# Editing a minibinder against a ClbS/DfsB family protein

Target, a ClbS/DfsB family four-helix bundle protein from Chloroflexota: MSKIHTLNEINSSWNNLLNTINSFPSKHEKTPGAVGTWSFLEAVVHIFAWDNELLINLKDYHNKNQMPKWKDYSNDEIIELNQNQVDEYTNYSFEDLYKRLIDNHSNLVKYLEDFPEDLFVSDPFTSIMIKDETYLHYQEHDQNIKNFSITLNQ

Starting design, a 70-residue minibinder: SEEEEEEAKDLFQFIYFLIRRRGAHNSPEEQREAVLESLRDLKKDFPDVLAGYDDDDLEDIASALVDAQQ

Predicted starting complex, target first:
Amino acid sequence: MSKIHTLNEINSSWNNLLNTINSFPSKHEKTPGAVGTWSFLEAVVHIFAWDNELLINLKDYHNKNQMPKWKDYSNDEIIELNQNQVDEYTNYSFEDLYKRLIDNHSNLVKYLEDFPEDLFVSDPFTSIMIKDETYLHYQEHDQNIKNFSITLNQ
Amino acid sequence: SEEEEEEAKDLFQFIYFLIRRRGAHNSPEEQREAVLESLRDLKKDFPDVLAGYDDDDLEDIASALVDAQQ
């Protein structure tokens, strides 16, 4: 898949996710269940933390020839990693979290726009890293939050 | 080749790592489905990388990755 097609998928999935986030009822923002046991606010933190992690991982992979240590992580270690990121922002307002969501995504997209086309089409590791951590990730959590909203309206 | 097979195995483990990071609270069945979707997308975009793998092979790979973590 070409770079431009990938960027279009990222933009489309991101806009859908933002619509869902901006439509979420504020009175339920701390109610558990939006993504697994996480609240809506915790899910927002998870999303912007992963945009930043992807940016770092892409830079390390392509500038420093360093891979993430993916094969050594247990399920428990991945759960702890995600929870530690979420816990860092426990007392932040939605306004503050939303600014981070927008800023982290903007930084990621700026980097991807300058990213070499030939790496998009020739390197499966790069392609998977980008696709699974962007539009597939945004689509999954868009669906999670929408489903949770439906449950809250029942 | 052995080198190509080893690189494919690394790629499969990387996919599963990313799925676990994205949805670590998902059930094994949900993880299997997500891995399989990612493998199918990989074959679509890089048909030469997975040229020797049919859809039944991809289903078996997704199941094996998830089952190994149980």

The site combined a nonpolar surface, including target Trp50, Trp70, Pro124, Phe125, Ile128 and Met129, with an acidic stretch formed by Asp132, Glu133 and Glu140. The binder laid its first helix across both, while its second helix and adjoining loops reached the margins.

All structures and outcomes here were computed, and none was measured in an assay. Each trial edited the working design, meaning the best binder so far, and edits were kept only if they improved the prediction.

## Trial 1: Phe14Met

Phe14, in the binder's first helix, lay against target Trp70, Phe125, Ile128 and Met129. With Phe14Met, the design was predicted to bind worse, and the edit was dropped. Methionine reached target Met67 but kept only Phe125 of the earlier partners. A narrow, flexible chain probably covered this broad nonpolar patch less well than a ring.

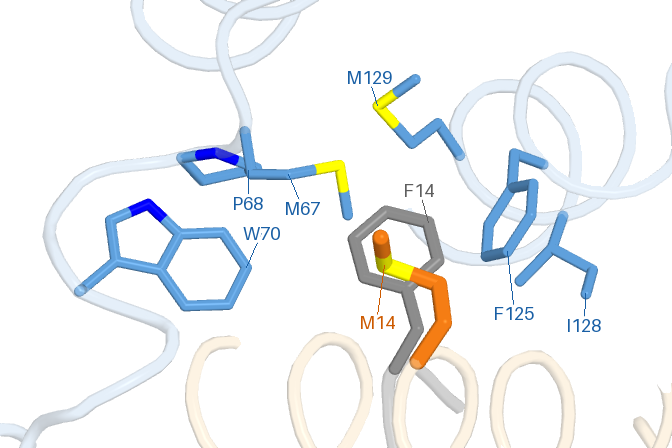
Phe14Met beside target Met67, Trp70, Phe125, Ile128 and Met129, with the old side chain gray, the new one orange and target residues blue. These views use one predicted model apiece and draw its polar contacts as dashes; the text follows the consensus of the predictions, so the two can differ.

## Trial 2: Phe17Leu + Arg20Pro

Both edits fell in the first helix, where Phe17 touched target Trp70 and Arg20 hydrogen-bonded to target Asn75. The pair was expected to reduce affinity and was discarded.

Leu17 met target Lys71 instead, while Pro20 rested on target Ile78 and made a backbone hydrogen bond to Asn82. The lost ring, the lost bond to Asn75 or proline's tendency to disturb a helix could each have contributed.

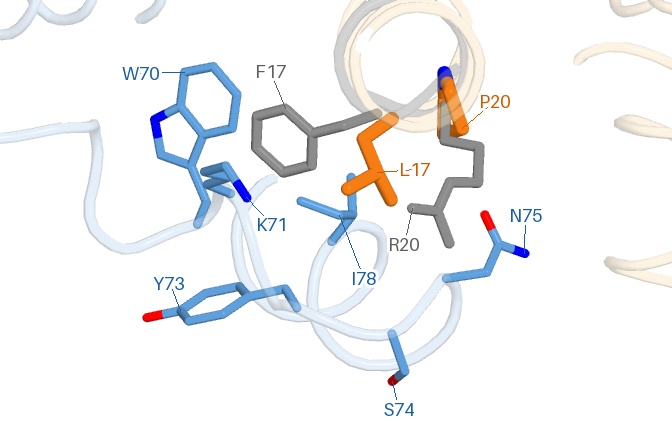
Phe17Leu + Arg20Pro with target Trp70, Lys71, Asn75 and Ile78.

## Trial 3: Leu18His

Leu18 sat on the first helix where the nonpolar and acidic surfaces met, touching target Ile128, Asp132 and Glu133. Leu18His was predicted to stabilize the complex and entered the working design.

Histidine lay against target Met129, Asp132 and Glu133 and hydrogen-bonded to Glu133. Its ring likely suited this boundary because it could pack while also offering a polar partner to a carboxylate, which leucine could not. Elsewhere, binder Asp10 gained a salt bridge with target Lys71, binder Gln13 reached target Trp70, and binder Gln69 gained a backbone hydrogen bond with target Asn75.

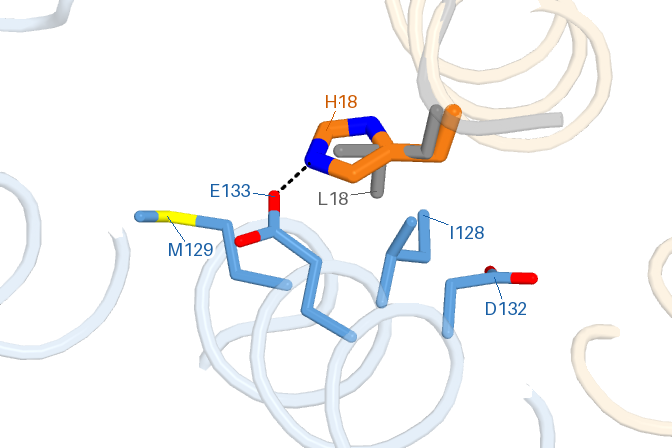
Leu18His among target Ile128, Met129, Asp132 and Glu133.

## Trial 4: Glu7Thr + Arg21Met

In the first helix, Glu7 only grazed target Pro124. Arg21 touched target Trp50 and Ile78, with a salt bridge to Glu53 and a backbone hydrogen bond to Asn82. Together the edits were expected to enhance affinity, and both joined His18 in the working design.

Thr7 just brushed target Phe125. Met21 kept the backbone bond and settled against target Trp50, Glu133 and His137, while binder Phe17 also reached Trp50. The recently gained contacts of binder Asp10 and Gln13 disappeared. An uncharged chain may have fitted better beside the tryptophan, although this trial alone could not divide the credit.

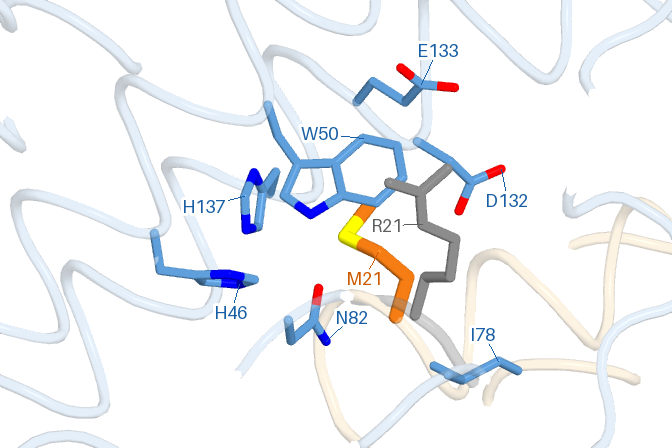
Arg21Met with target Trp50, Ile78, Asn82, Glu133 and His137.

## Trial 5: Arg32Lys

Arg32, in the second helix, had no lasting contact with the target. Arg32Lys was predicted to be harmless but brought no gain, so it was not kept. Lysine also stayed clear of the target, and exchanging one positive residue for another there probably changed little.

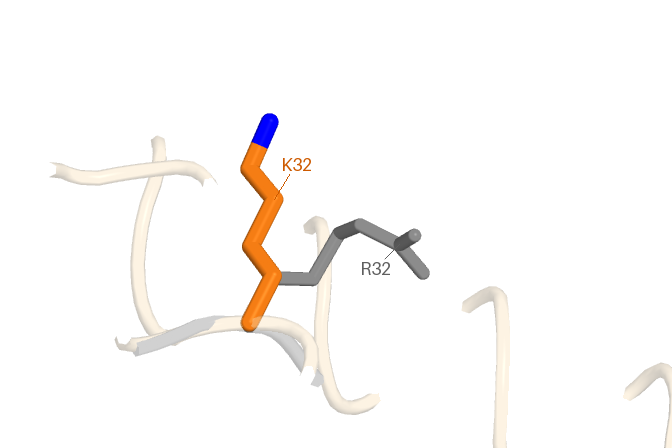
Arg32Lys, with no target residue near enough to be drawn.

## Trial 6: Arg22Asp

Arg22, late in the first helix, formed salt bridges with target Asp132 and Glu140 and lay along Leu136 and His137. Arg22Asp was predicted to be severely damaging, and arginine stayed. Aspartate gave up those contacts and placed a negative charge near target Glu133 and Glu140. Attraction had likely turned into repulsion.

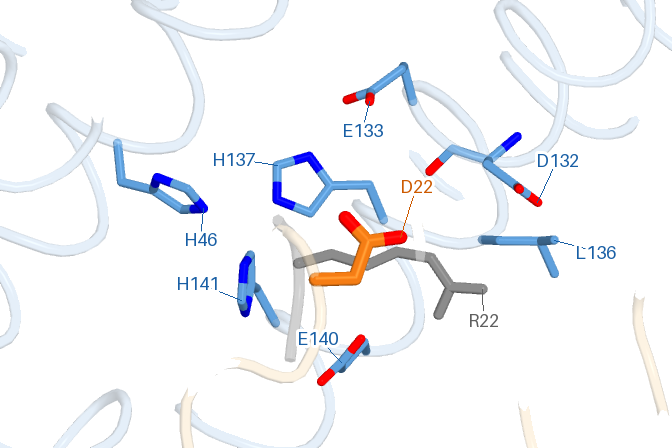
Arg22Asp facing target Asp132, Glu133, Leu136, His137 and Glu140.

## Trial 7: Met21Arg

Met21Arg restored the original residue where methionine touched target Trp50, Glu133 and His137, leaving binder Thr7 in place. The reversal was predicted to destabilize the complex, so Met21 remained.

Arginine contacted target Trp50 and Ile78 without recovering the salt bridge to Glu53, and binder Phe17 lost its hold on Trp50. This isolated a benefit from methionine, plausibly because it allowed closer packing around the tryptophan without confining a charge there.

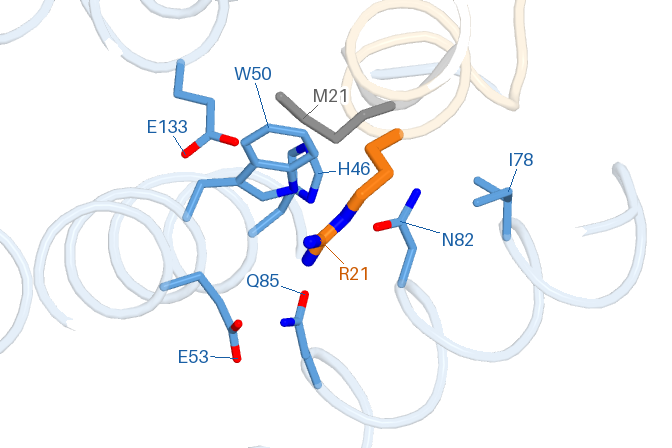
Met21Arg near target Trp50, Glu53, Ile78, Asn82 and Glu133.

## Trial 8: Asp10His + Arg22Val

Asp10 leaned on target Phe125 from the early part of the first helix, while Arg22 bridged target Asp132 and Glu140. The doubly edited design was predicted to bind far worse and was set aside.

His10 scarcely reached Phe125. Val22 touched target Trp50 and His137 and made backbone hydrogen bonds to His46 and His137, but the salt bridges were gone. Binder Phe14 and Phe17 also lost some packing. Removing arginine was the likelier cause, given trial 6, though His10 could have contributed.

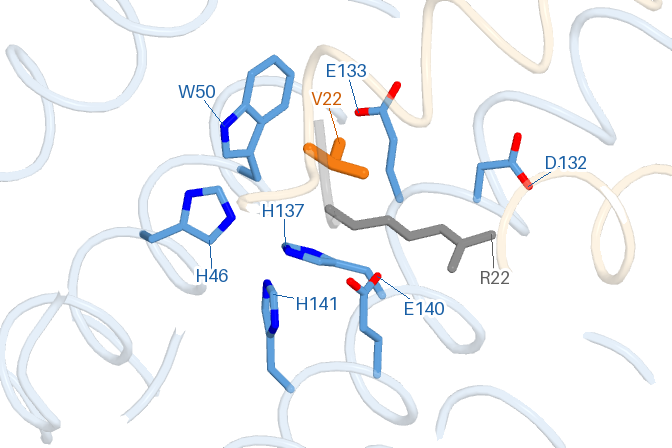
Arg22Val with target His46, Trp50, Asp132, His137 and Glu140.

## Trial 9: Asp10Glu + Lys44Glu

These edits lengthened Asp10, beside target Phe125, and reversed the charge of Lys44, a second-helix residue without a regular target partner. Affinity was expected to stay about the same, and neither was adopted. Glu10 still touched Phe125 and Glu44 remained out of contact, which suggested that the interface was largely undisturbed.

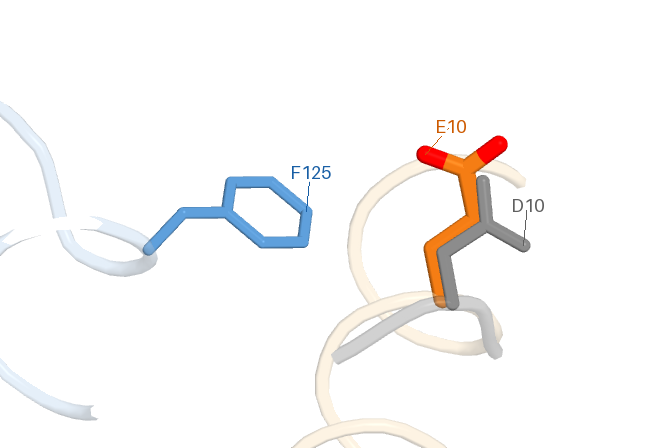
Asp10Glu beside target Phe125.

## Trial 10: Asp10Glu + Leu11Ser

Asp10 touched target Phe125, and its helix neighbor Leu11 covered target Pro124 and Phe125. This pairing was expected to reduce affinity sharply and was not retained.

Glu10 kept its contact, whereas Ser11 only skimmed target Pro124, Phe125 and Ile128. Since Asp10Glu had appeared tolerable in trial 9, suspicion fell on the small, polar serine. Thinner packing may have mattered in this combination, but Leu11Ser was not tested alone.

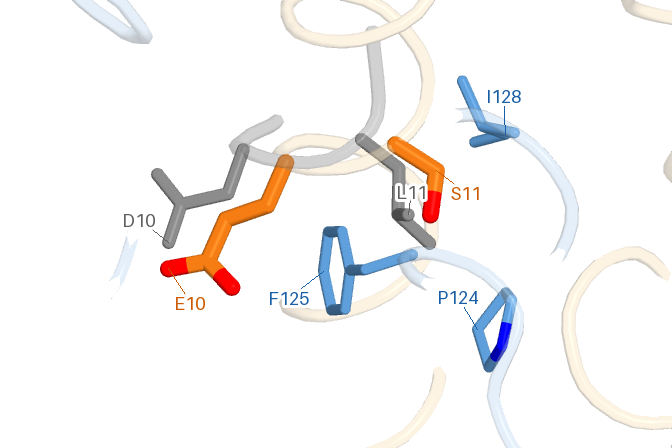
Asp10Glu + Leu11Ser near target Pro124, Phe125 and Ile128.

## Trial 11: His25Gln

His25, in the loop after the first helix, rested against target Gly36. His25Gln was predicted to be harmful, and histidine was retained. Glutamine still touched Gly36, while binder Asp41 gained a salt bridge with target Lys131 and binder Phe14 lost contact with target Lys71. These contacts did not clearly explain the decline.

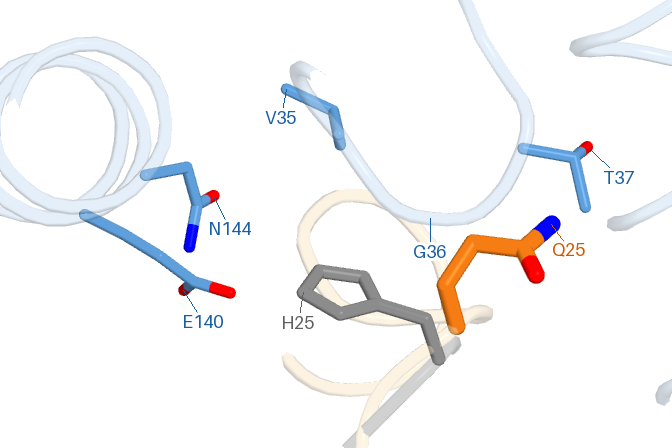
His25Gln with target Val35, Gly36, Glu140 and Asn144.

## Trial 12: Phe17Glu

In the working design, Phe17 projected from the first helix among target Trp50, Trp70 and Ile78. Replacing it with glutamate was predicted to destabilize the complex, so the ring stayed.

Glu17 touched only target Lys71. Binder Met21 picked up Trp70 and Ile78, while binder Phe14 lost Trp70. Like leucine in trial 2, glutamate made no tryptophan contact, suggesting that this cluster favored a large aromatic partner.

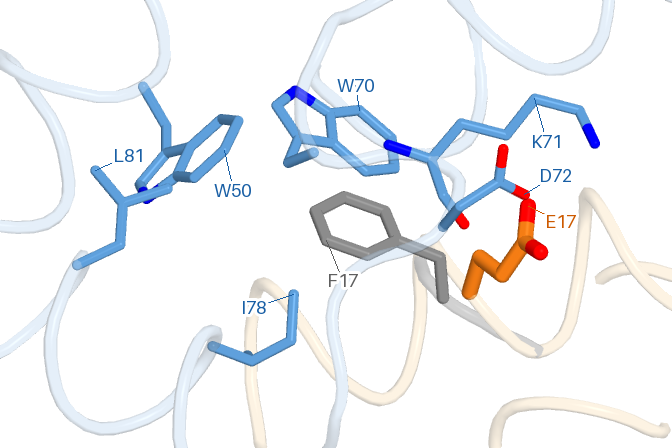
Phe17Glu among target Trp50, Trp70, Lys71 and Ile78.

## Trial 13: Leu11Ser + Phe14Met

Leu11 covered target Pro124 and Phe125. A helical turn away, Phe14 by now spanned target Met67, Pro68, Trp70, Lys71, Phe125, Ile128 and Met129. The combined edits were predicted to be tolerated, with no clear change, and the working design stood.

Ser11 made only glancing contact, and Met14 retained target Met67, Lys71, Phe125 and Met129. Both edits had featured in poorer designs, so their effects did not appear simply additive. New contacts may have compensated: binder Asp10 formed a salt bridge with target Lys71, and binder Arg22 hydrogen-bonded to the backbone of target Asp132. That explanation remained uncertain.

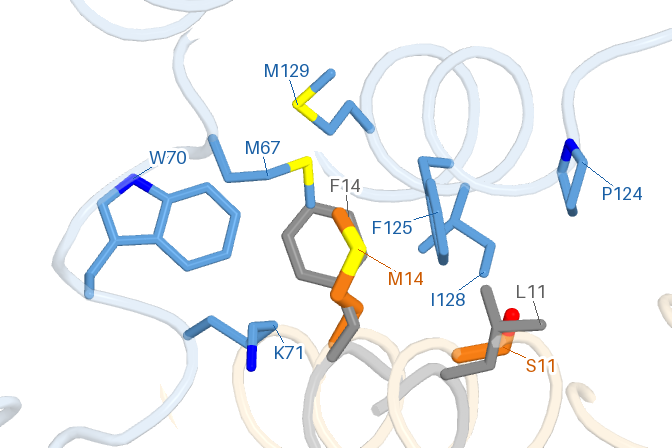
Leu11Ser + Phe14Met with target Met67, Trp70, Lys71, Pro124, Phe125 and Met129.

## Trial 14: Asp45Pro + Phe46Tyr

Asp45, at the end of the second helix, formed a salt bridge with target Lys131. Phe46, in the following loop, lay over target Val121 through Pro124 and Ser127. With both changed, the design was predicted to bind worse and was dropped.

Tyr46 preserved the packing and added hydrogen bonds to the backbone of target Val121 and Asp123. Pro45 lost the salt bridge and merely brushed target Met1. That loss, or strain from proline, may have outweighed the new bonds, but the edits were not separated.

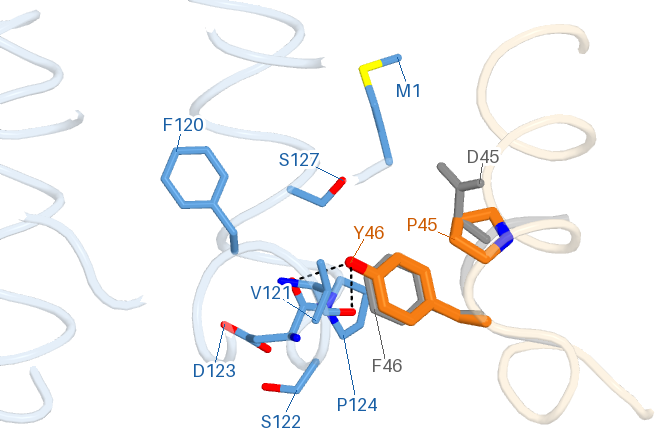
Asp45Pro + Phe46Tyr beside target Met1, Val121, Asp123, Pro124 and Ser127.

## Trial 15: His25Pro

His25Pro replaced the loop histidine that lay against target Gly36. It was expected to reduce affinity and was not kept. Proline hardly reached Gly36, and neighboring binder Asn26 lost its hydrogen bond to target Glu140. Proline's restricted backbone may have shifted the loop, and, taken with trial 11, the result hinted that histidine's flat ring suited this spot.

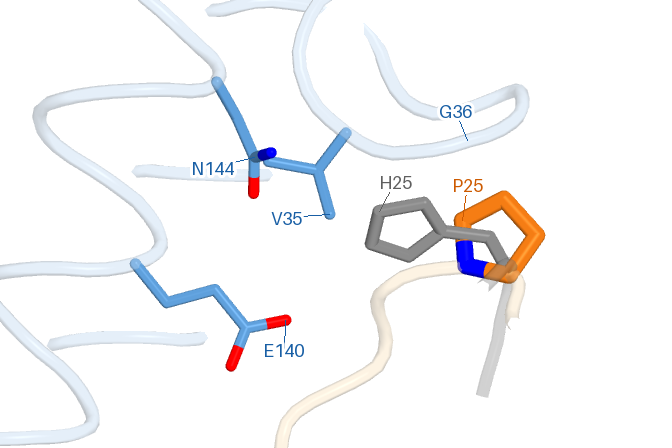
His25Pro near target Val35, Gly36, Glu140 and Asn144.

## Trial 16: Leu11Met

Leu11Met put an unbranched nonpolar chain where leucine met target Pro124 and Phe125. The edit was predicted to be harmful, leaving Leu11 in place. Methionine touched the same target residues, so the contacts offered no explanation. Its greater flexibility may have carried a cost.

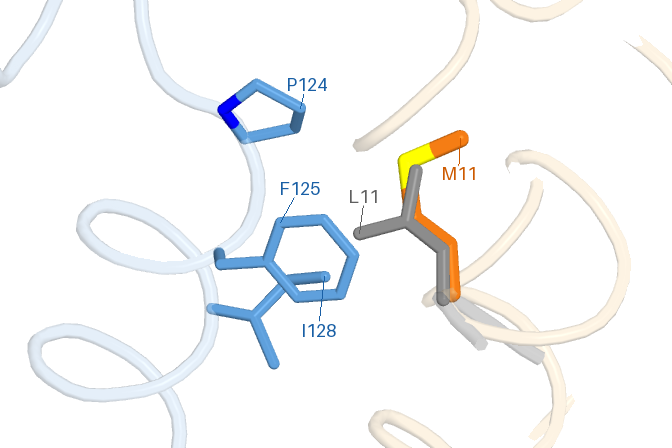
Leu11Met against target Pro124, Phe125 and Ile128.

## Trial 17: Phe46Ile

Phe46Ile changed the loop residue covering target Val121, Ser122, Asp123, Pro124 and Ser127. It was predicted to destabilize the complex greatly and was rejected.

Isoleucine lost Asp123 and Ser127, although binder Val49 gained contact with target Pro124. Both phenylalanine and tyrosine had spanned the whole patch, so a broad ring probably supplied coverage that a shorter, branched chain could not.

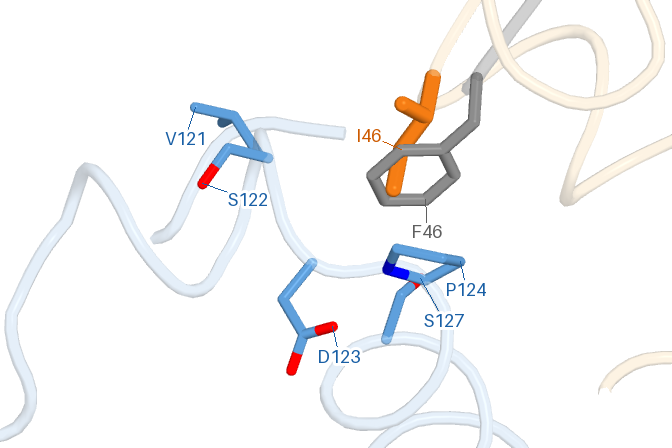
Phe46Ile with target Val121, Ser122, Asp123, Pro124 and Ser127.

## Trial 18: Arg22Gln

Arg22Gln substituted a neutral, polar chain for the arginine paired with target Asp132 and Glu140. The design was predicted to bind much worse, and Arg22 was kept.

Glutamine touched target His137, hydrogen-bonded to the backbone of Asp132 and used its own backbone to bond with target His46. Neither salt bridge survived. Together with the aspartate and valine variants, this suggested that the position needed a long, positively charged side chain, for which hydrogen bonds were no substitute.

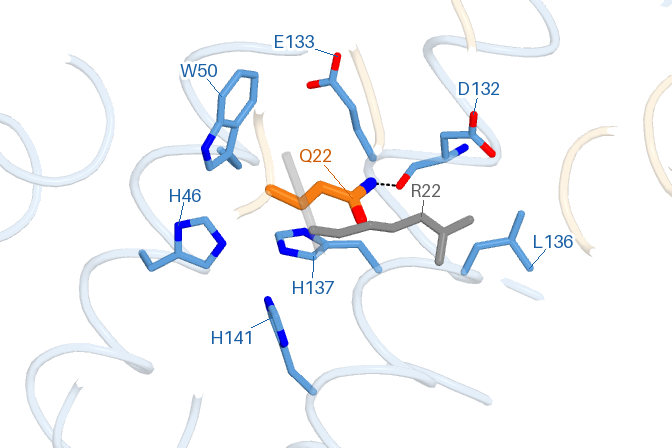
Arg22Gln facing target His46, Asp132, Glu133, Leu136 and His137.

## Trial 19: Ser38Lys + Gln69Leu

Ser38, in the second helix, grazed target Asp132. Gln69, in the third, touched target Asn75 and hydrogen-bonded to its backbone. The pair was predicted to be damaging and was not carried forward.

Lys38 formed a salt bridge with Asp132, but Leu69 lost touch with the target. Binder Ile15 and His18 also separated from target Ile128, and His18 from target Met129. These losses may have outweighed the added charge pair, though neither edit could be blamed alone.

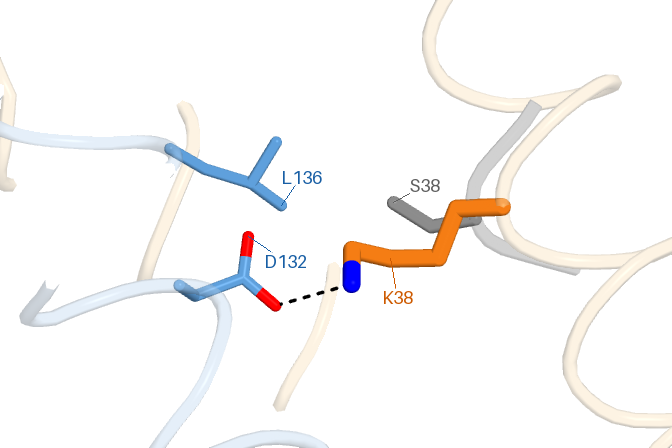
Ser38Lys beside target Asp132 and Leu136.

## The final design

The best design, reached in trial 4, carried Glu7Thr + Leu18His + Arg21Met. It was predicted to bind far better than the starting design, and its interface was modelled with confidence.

Final sequence: SEEEEETAKDLFQFIYFHIRMRGAHNSPEEQREAVLESLRDLKKDFPDVLAGYDDDDLEDIASALVDAQQ

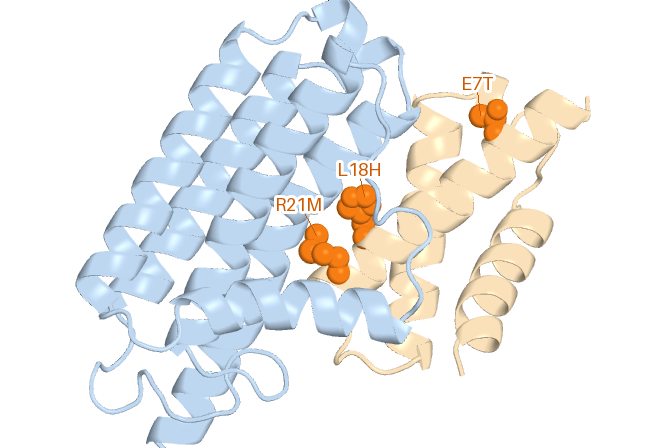
The whole final complex, with the target pale blue, the binder pale orange and the side chains that differ from the start as orange spheres.

## What this target wants from a binder

The predictions favored a first helix whose chemistry followed the surface beneath it. Binder Leu11, Phe14 and Phe17 covered the nonpolar region around target Phe125, Trp70 and Trp50, with leucine and aromatic rings generally preferred, although Leu11Ser + Phe14Met was tolerated as a pair. At the acidic boundary, the models preferred histidine at binder position 18, hydrogen-bonded to target Glu133, and methionine over arginine at position 21. Binder Thr7 had no separately established benefit.

Among single edits, the largest predicted losses came at binder Arg22 and Phe46. The former appeared to need a long, positive chain reaching target Asp132 and Glu140, and the latter an aromatic ring across the surface from target Val121 to Ser127. At the rim, the predictions favored keeping binder His25 and, less certainly, the polar contacts of Asp45 and Gln69.

The predictions argued against neutral or acidic residues at binder position 22, against removing interface rings, and against prolines near the interface, which appeared only in poorer designs. A new hydrogen bond or salt bridge was not enough by itself to improve predicted binding. The favored designs kept the aromatic packing and the Arg22 salt bridges while adjusting binder positions 18 and 21 to the boundary between the target's nonpolar and acidic surfaces.